# Swapping side chains on a minibinder for a bacterial cupin

The target is a bacterial cupin: MKKITVKRLEDEELCKRGIFSWPIWEKEVSKFSWIYSEEEACYIVDGKATVTPLDGQHAISVSSGDYVVFPAGLECIWEIHEAIKKHFNFE

The starting minibinder: MEEEISEAEIEEIRRVLEEMAEEFERELKRLSKEKNPSRKEIRRAFNRLQHAMHAYLSANGYYGNEEAQAVFQAIQKRAYKRFVRLLQ

Modelled complex:
């Protein structure tokens, strides 16, 4: 059950969840492996990336406006195509 | 085109990343002595290691180097196995 979910939330919902008060993470064009030790929710403010799970699931493209949830235990490759700025929160 | 790095540079990368892994291991040993070790603290320790190793490779321009990435990944996977075992 290590499924990445991607959706678009209405502005009202973003505000309700307090997403814009979550910590910010920024990363330039790069490629790196990552292991999610816990579930992470994030909102992509700017940028473009491809996240490829190592378990054979389809790669996911993420970009500005996407709300993304990475499941605990996910091992993946991040490939950042345009510098990313995102808000993130665990659980 | 990827930059080729010397065997001496690879060994330095390994030494630096292994030192970070040793700090992670010491942190986990400290946490495991607590009667009720915090799952959040254990998770944060692992994430701190991943961030530190990533920052080192980033700051030194080793992103595109396959050998550097292999060293990173080997340490990352070993640390993750330790993390998982501690939480079971």
């Amino acid at each position: 059950m290590k499924k990445i979910t991607v959706k678009r939330l209405e502005d009202e919902e973003l505000c309700k969840r307090g997403i814009f008060s979550w910590p910010i993470w920024e990363k330039e064009v790069s490629k790196f492996s990552w292991i999610y030790s816990e579930e992470e929710a994030c909102y992509i403010v700017d940028g473009k990336a491809t996240v490829t799970p190592l378990d054979g699931q389809h790669a996911i493209s993420v970009s500005s406006g996407d709300y993304v949830v990475f499941p605990a235990g996910l091992e993946c490759i991040w490939e950042i195509h345009e510098a990313i700025k995102k808000h993130f929160n665990f659980e | 085109m990827e930059e080729e790095i010397s065997e001496a540079e690879i060994e330095e990368i390994r030494r630096v990343l292994e030192e970070m892994a040793e700090e992670f291991e010491r942190e986990l040993k400290r946490l495991s002595k607590e009667k009720n070790p915090s799952r959040k603290e254990i998770r944060r320790a692992f994430n701190r290691l991943q961030h530190a190793m990533h920052a080192y490779l980033s700051a030194n321009g080793y992103y595109g180097n396959e050998e550097a990435q292999a060293v990173f990944q080997a340490i990352q996977k070993r640390a993750y196995k330790r993390f998982v075992r501690l939480l079971q």

All structures and binding effects here are computed rather than measured, and they may be mistaken.

## 1. Arg43Gln/Asn47Phe

On the binder's second helix, Arg43 forms a salt bridge with target Glu38, and Asn47 hydrogen-bonds to target Ser37. Is Arg43Gln/Asn47Phe a tighter or a looser binder than the starting design?

Looser, by prediction, and its position on the target becomes uncertain. Glutamine lacks the charge for a salt bridge and phenylalanine's side chain cannot hydrogen-bond, so either swap could be responsible.

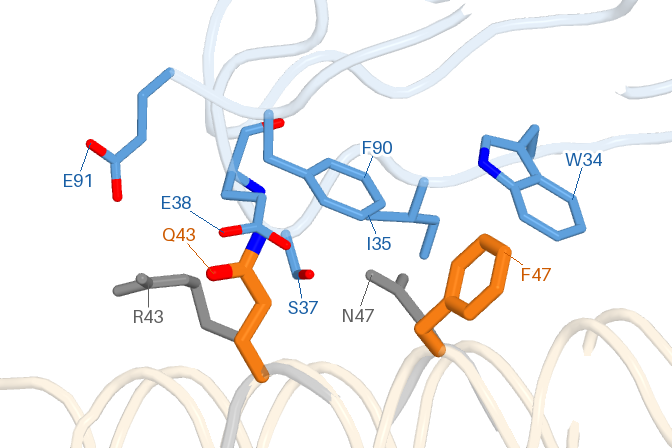
Arg43Gln/Asn47Phe overlaid on the earlier pose near target Ser37 and Glu38, with old side chains gray, new ones orange and target residues blue. The close-ups each come from a single predicted structure, whose polar contacts are dashed; the text follows the consensus of the predictions, so the two can differ.

## 2. Tyr63Ser

Tyr63, in a binder loop, hydrogen-bonds to target Lys27 and leans against it and Ser30. Which better describes Tyr63Ser, a stronger binder or a weaker one?

A stronger one in the model, and it becomes the current lead. Serine only grazes target Lys27 and Lys31, so new contacts don't explain the gain. Perhaps the loop settles more easily without a bulky ring.

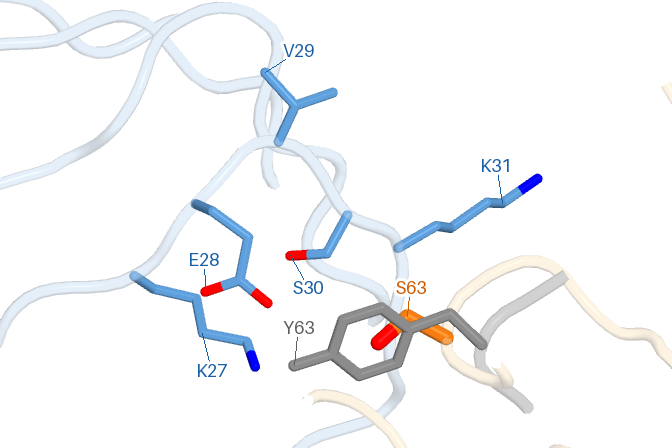
Tyr63Ser beside target Lys27, Ser30 and Lys31.

## 3. Phe46Asp/Gln50Glu

In the second helix, Phe46 rests against target Ile35 and Ser37, while Gln50 touches target Trp34 and hydrogen-bonds to Ile35's backbone. True or false: Phe46Asp/Gln50Glu would cost some binding.

True, the prediction is that binding is lost, and no reliable pose emerges. Both swaps bring negative charge to a largely hydrophobic patch, where shedding water is probably costly.

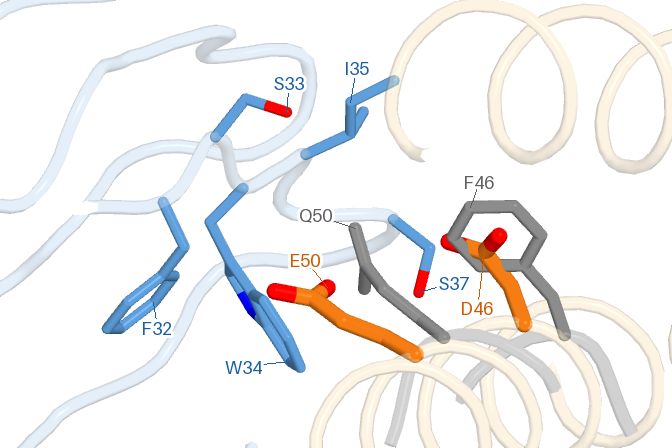
Phe46Asp/Gln50Glu overlaid on the earlier pose near target Trp34, Ile35 and Ser37.

## 4. Gln50Glu/Gln73Leu

Gln50 holds the target's Ile35 backbone, while Gln73, on the binder's third helix, just brushes target Ser33. Does Gln50Glu/Gln73Leu represent an improvement?

No, a large predicted regression, with no trustworthy placement. Glutamine's amide can donate a hydrogen bond and glutamate ordinarily cannot, which may matter here, though the leucine's share is unknown.

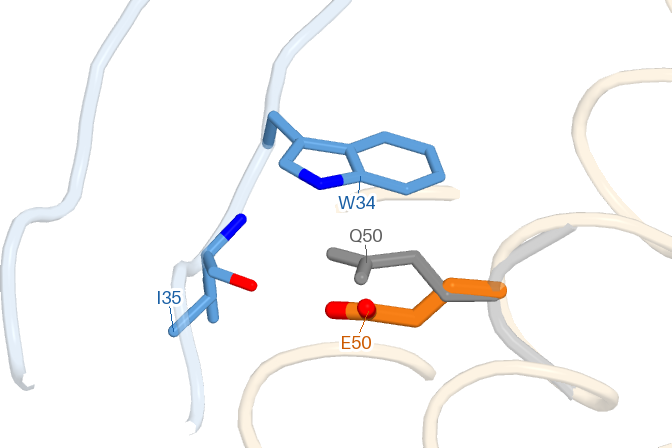
Gln50Glu overlaid on the earlier pose by target Trp34 and Ile35.

## 5. Gln50Thr/Gln73Leu

The same two glutamines change, one bonded to target Ile35 and one skimming target Ser33. Does Gln50Thr/Gln73Leu make the association less stable?

Yes, the computed association is far less stable, and the pose is again unresolved. Threonine may be too short to reach the target's backbone, but this trial shares Gln73Leu with the previous one, so the blame can't be divided.

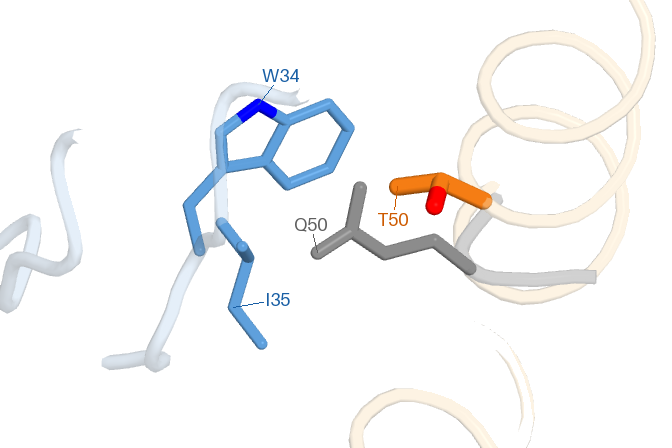
Gln50Thr near target Trp34 and Ile35.

## 6. Phe46Leu

The binder's Phe46 covers target Ile35 and Ser37. Could you tell whether Phe46Leu improves affinity?

It doesn't: predicted affinity drops, and the model cannot place the binder with confidence. This lone swap suggests that being hydrophobic isn't enough here. The broad, flat ring probably fills space that leucine leaves open.

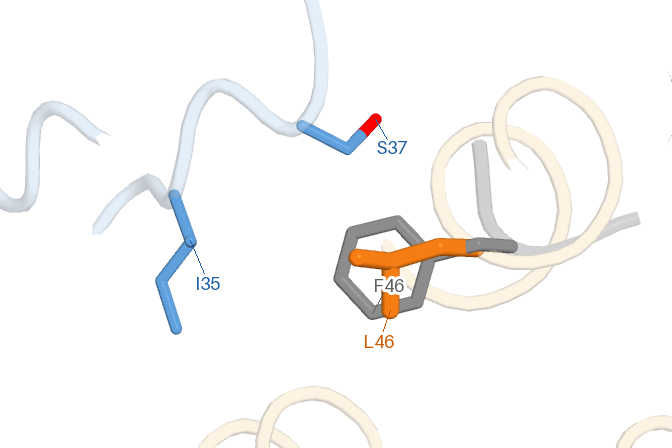
Phe46Leu near target Ile35 and Ser37.

## 7. His51Val/Ser63Gly/Gln69Ile/Phe72Glu

The binder's His51 lies against target Trp34. Its Ser63, Gln69 and Phe72 make only glancing contacts, with target Lys27/Lys31, Lys31/Phe32 and Ser33 respectively. Is His51Val/Ser63Gly/Gln69Ile/Phe72Glu tighter or looser than the current lead?

Neither; modelled affinity roughly matches, and the lead stays. Gly63's backbone hydrogen-bonds to target Lys27 and Glu28, and Ile69 meets target Phe32. Meanwhile Val51 keeps little hold on Trp34, Glu72 makes no lasting contact, and binder Asn47 loses its hydrogen bond. Gains and losses may cancel.

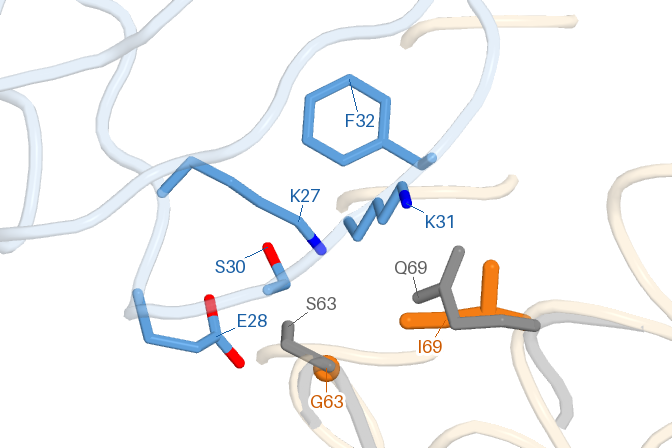
Ser63Gly and Gln69Ile near target Lys27, Glu28 and Phe32, with the old binder overlaid on the new pose.

## 8. Asn47Tyr/Gln76His

Binder Asn47 hydrogen-bonds to target Ser37. Gln76, on the third helix, hydrogen-bonds to target Ser33's side chain and backbone and touches Ile35. Is Asn47Tyr/Gln76His a stronger binder or a weaker one?

A weaker one, the model says, with no dependable pose. Both swaps put rigid rings where amides were, so crowding at either site is plausible.

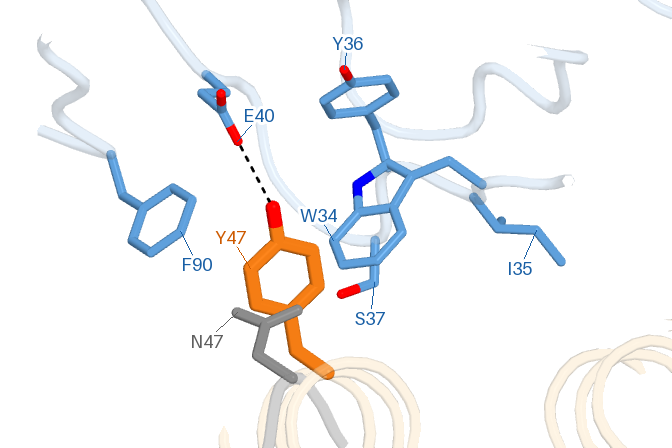
Asn47Tyr near target Trp34, Ser37 and Phe90.

## 9. Leu28Phe/His54Asn

Leu28, in the binder's first helix, has no regular contact with the target. His54, in the second, nestles against target Lys27, Phe32 and Trp34. True or false: Leu28Phe/His54Asn would cost some binding.

False; it gains a great deal of predicted binding and becomes the current lead. Asn54 hydrogen-bonds to target Lys27 and still touches Trp34, while binder Ser63 and Gln73 pick up contacts with target Glu28 and Ser33. The compact amide may let the helix sit better. Phe28 stays off the interface but could help by firming up the fold.

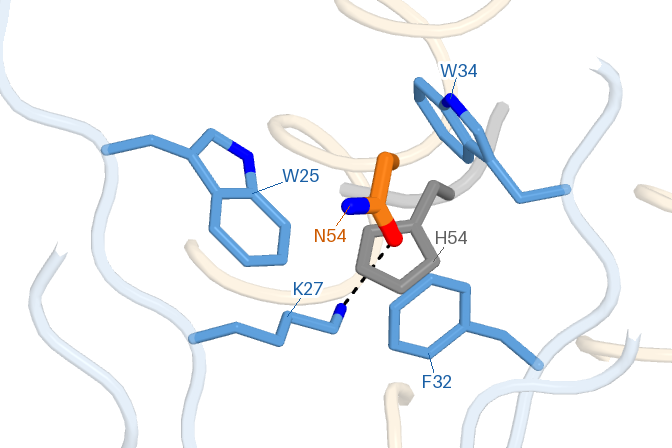
His54Asn among target Trp25, Lys27, Phe32 and Trp34.

## 10. Arg43Tyr/Ser58Ala/Ser63Ala/Tyr80Leu

In the current lead, Arg43 hydrogen-bonds to target Ser37 and touches Glu38. Ser58 and Ser63 both hydrogen-bond to target Lys27 and Glu28, and Tyr80 lies over target Ile35 and Ser37. Is Arg43Tyr/Ser58Ala/Ser63Ala/Tyr80Leu an improvement?

No, it is a predicted regression. Tyr43 still touches Ser37 and Glu38 but makes no hydrogen bonds, the alanines give up the serines' bonds, and Leu80 scarcely reaches the target. A few contacts appear elsewhere, apparently too little to offset those losses.

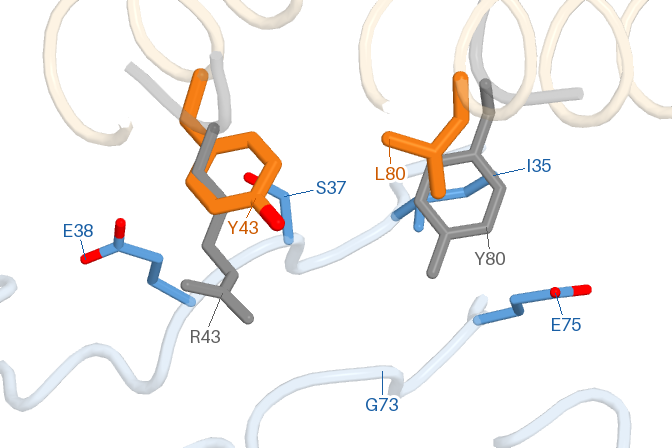
Arg43Tyr and Tyr80Leu around target Ile35, Ser37 and Glu38.

## 11. Gln50Leu/Gln76Phe

These two binder glutamines hydrogen-bond to the same target strand, Gln50 at Ile35 and Gln76 at Ser33. Does Gln50Leu/Gln76Phe make the association less stable?

Yes, much less stable in the calculation, which finds no convincing pose. Leucine cannot replace Gln50's bond to the target backbone, and phenylalanine may be too bulky at position 76.

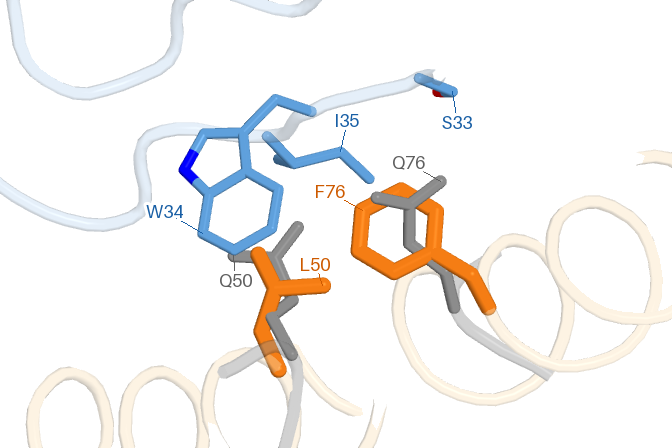
Gln50Leu/Gln76Phe overlaid on the earlier pose along target Ser33, Trp34 and Ile35.

## 12. Gln69His/Phe83Lys

On the binder's third helix, Gln69 touches target Phe32, while Phe83 now has no consistent contact. Would you say Gln69His/Phe83Lys improves affinity?

No, predicted affinity is about steady, so the lead is unchanged. His69 keeps Phe32 and adds a hydrogen bond to target Ser33's backbone, but binder Ser63 loses its bond to target Lys27, perhaps an even trade. Lys83 stays clear of the target.

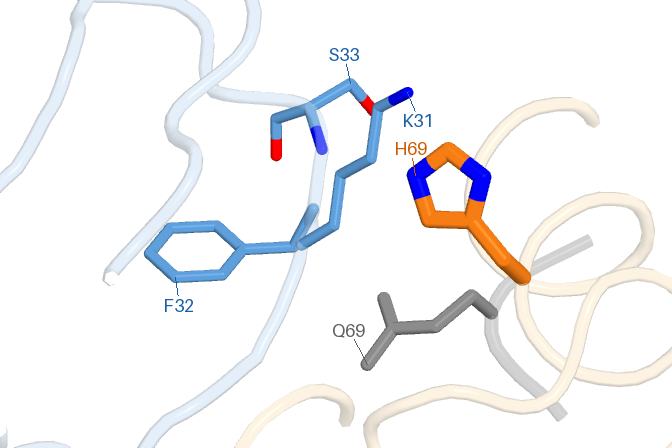
Gln69His beside target Lys31, Phe32 and Ser33.

## 13. Gln50His/Gln73Pro

Binder Gln50 lies along target Trp34 and Ile35, bonding to the latter's backbone, and Gln73 touches target Ser33. Is Gln50His/Gln73Pro tighter or looser?

Far looser by prediction, with its placement in doubt. Histidine may not reproduce glutamine's reach and geometry, and proline is likely to distort the third helix. Either could be enough.

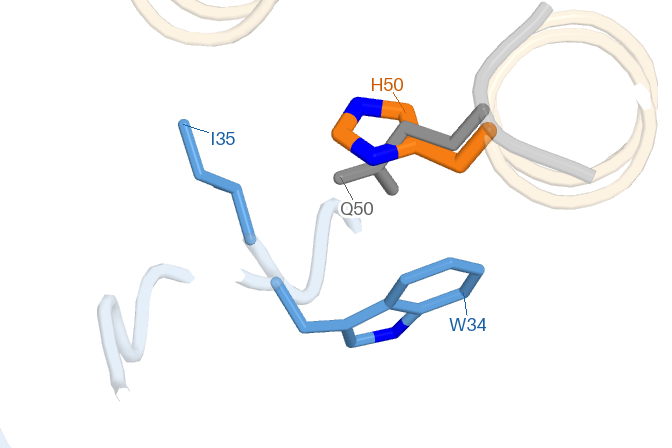
Gln50His near target Trp34 and Ile35.

## 14. Arg43Gly/Arg44Ala/Asn54Gln/Gln69Trp

Binder Arg43 engages target Ser37 and Glu38, and Arg44 skims Glu38. Asn54 bonds to target Lys27 and touches Trp34, while Gln69 meets target Phe32. Which describes Arg43Gly/Arg44Ala/Asn54Gln/Gln69Trp, stronger or weaker?

Much weaker, as modelled, and no clear pose forms. The swaps remove two positive charges near an acidic residue, put flexible glycine in a helix and add bulk around Phe32. Their separate effects are unknown.

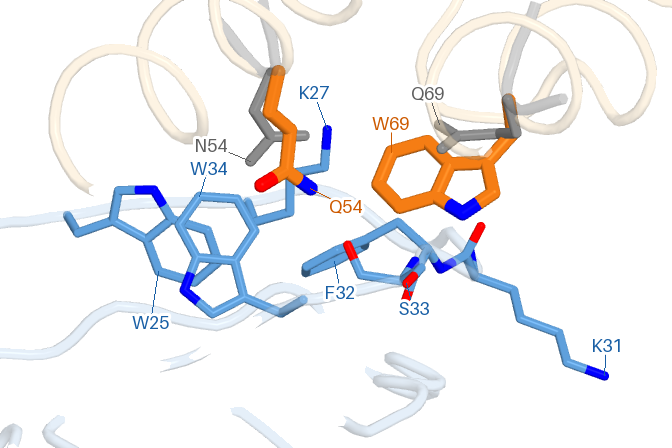
Asn54Gln and Gln69Trp overlaid on the earlier pose near target Lys27, Phe32 and Trp34.

## 15. Gln76Ala/Lys77Arg

Binder Gln76 hydrogen-bonds to target Ser33 and touches Ile35, while neighboring Lys77 has no stable partner in the current lead. True or false: Gln76Ala/Lys77Arg would cost some binding.

False; predicted binding increases, and this becomes the current lead. Ala76 keeps the Ile35 contact, and Arg77 forms a salt bridge with target Glu75. Elsewhere, binder Arg43 pairs with target Glu38 and reaches Phe90, while Asn54 lets go of target Lys27 and Trp34. The salt bridges may outweigh the lost hydrogen bonds, and a small residue at 76 may allow a closer fit.

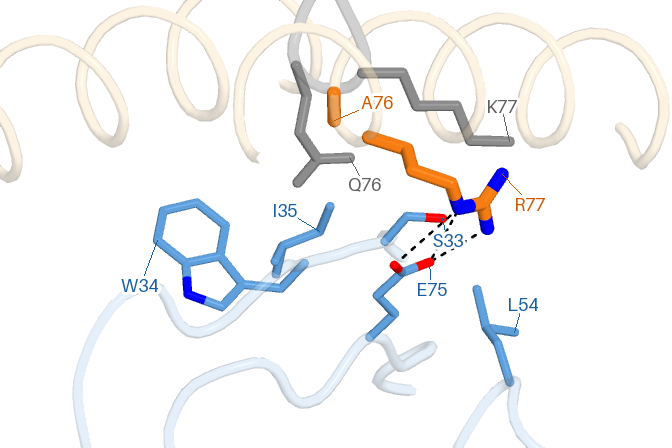
Gln76Ala/Lys77Arg near target Ser33, Ile35 and Glu75.

## 16. Glu3Gly/Gly64Gln/Gln69Ser/Gln73Ile

The binder's loop residues Glu3 and Gly64 make no sustained target contact. Gln69 and Gln73 now both hydrogen-bond to target Ser33, and Gln73 also touches target Leu54. Does Glu3Gly/Gly64Gln/Gln69Ser/Gln73Ile represent an improvement?

Yes, a predicted improvement, and it takes over as the current lead. Ile73 fits against target Ser33, Ile35, Leu54 and Glu75. Ser69 retains a bond to Ser33, Gln64 reaches target Lys31, and Gly3 remains uninvolved. Binder Tyr80 loses its Ile35 contact. Isoleucine's hydrophobic packing is an appealing explanation, but four swaps share the credit.

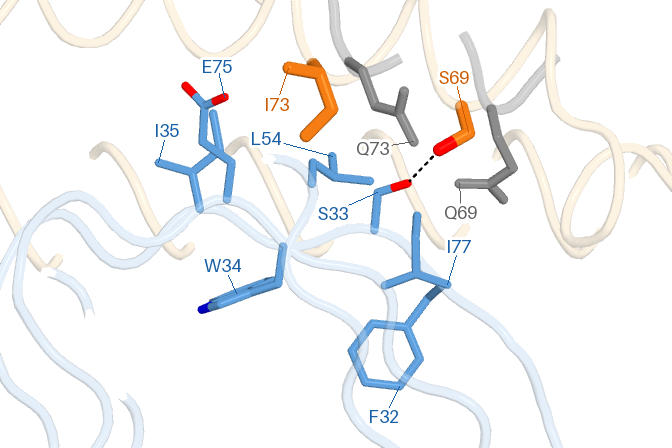
Gln69Ser and Gln73Ile near target Ser33, Ile35, Leu54 and Glu75.

## 17. Glu11Ala/Ser58Glu

Neither Glu11 in the binder's first helix nor Ser58 in its second has a persistent target contact at this stage. Does Glu11Ala/Ser58Glu make the association less stable?

No, computed stability is about the same, and the lead stands. Ala11 stays off the interface, while Glu58 forms a salt bridge with target Lys27. That pairing may gain little over leaving both charges in water.

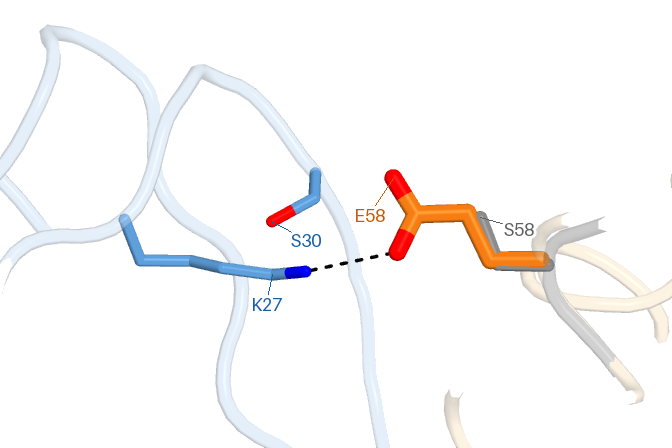
Ser58Glu near target Lys27 and Ser30.

## 18. Arg39Phe/Arg43Lys/Asn47Phe/Ile73Thr

Binder Arg39 grazes target Glu38, Arg43 forms a salt bridge with it, and Asn47 now touches target Trp34. Ile73 sits among target Ser33, Ile35, Leu54 and Glu75. Can you tell whether Arg39Phe/Arg43Lys/Asn47Phe/Ile73Thr improves affinity?

It doesn't; predicted affinity drops sharply. Phe39 leans on Glu38, and Phe47 touches Trp34 and target Phe90. Lys43 hydrogen-bonds to Phe90's backbone but loses the salt bridge, Thr73 keeps only Glu75, and binder Ala76 loses Ile35. The lost charge pairing and hydrophobic cover probably contribute, as may Phe47's bulk.

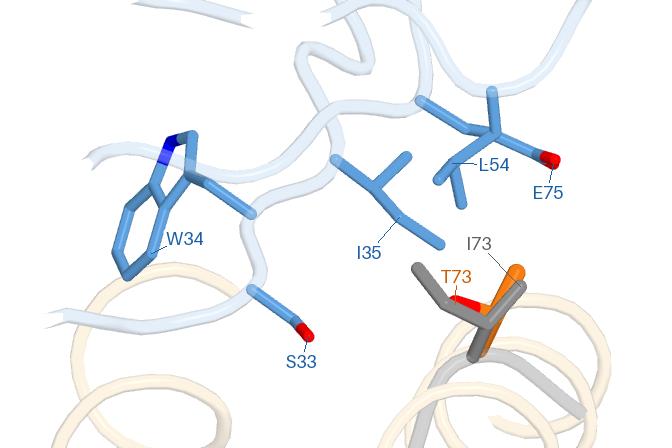
Ile73Thr near target Ser33, Ile35, Leu54 and Glu75.

## 19. Asn47Phe/Tyr80Phe

Binder Asn47 rests against target Trp34, and Tyr80 against target Ser37. Is Asn47Phe/Tyr80Phe tighter or looser than the current lead?

Far looser, according to the model. Phe47 keeps Trp34 and adds target Phe90, and Phe80 still meets Ser37, so the contacts don't explain the loss. Every variant with a ring at 47 has fared worse, though always alongside other swaps.

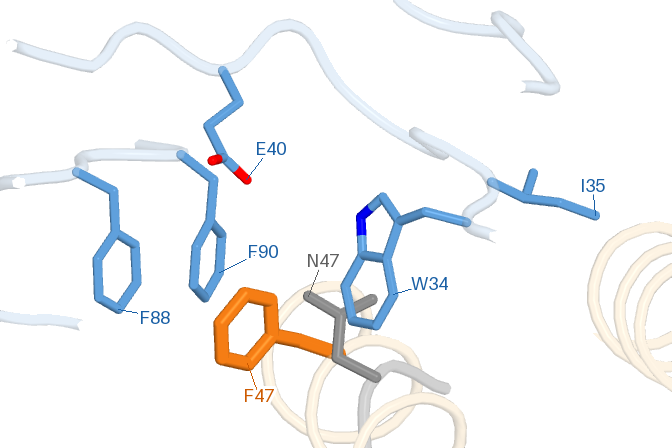
Asn47Phe near target Trp34 and Phe90.

## What this cupin wants from a binder

The best design comes from trial 16 and is predicted to bind far better than the start. It carries Glu3Gly/Leu28Phe/His54Asn/Tyr63Ser/Gly64Gln/Gln69Ser/Gln73Ile/Gln76Ala/Lys77Arg.

Its sequence: MEGEISEAEIEEIRRVLEEMAEEFEREFKRLSKEKNPSRKEIRRAFNRLQHAMNAYLSANGYSQNEEASAVFIAIARRAYKRFVRLLQ

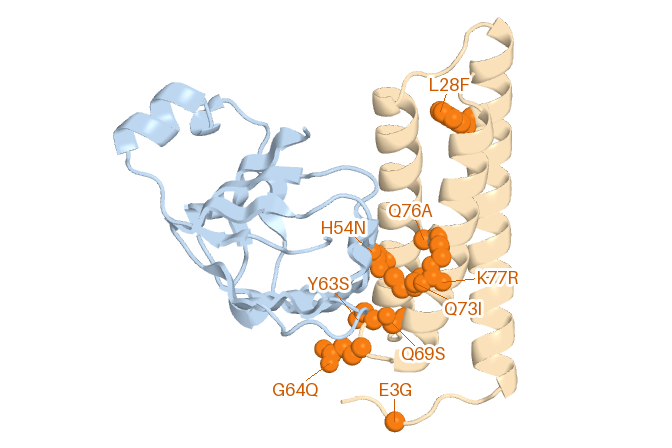
The final complex, with the target pale blue, the binder pale orange and side chains that differ from the start as orange spheres.

The predictions favor a binder whose second and third helices cover the target from Phe32 to Glu38. At the center, they favor binder Phe46 over target Ile35 and Ser37, with Gln50 hydrogen-bonding to Ile35's backbone. Isoleucine at 73 and a small alanine at 76 add hydrophobic cover on Ile35, while Asn47 and His51 flank target Trp34 and Tyr80 meets Ser37.

Around that core, the favored design uses compact polar residues, Asn54 and Ser69, to hydrogen-bond to target Ser33, and a small residue at loop position 63. Arginines at 43 and 77 pair with target Glu38 and Glu75.

The predictions argue against replacing Gln50, shrinking Phe46, giving up Arg43, putting rings at 47 or 76, or placing proline at 73. Only Tyr63Ser and Phe46Leu were tried alone, so the other preferences are inferred from combined swaps.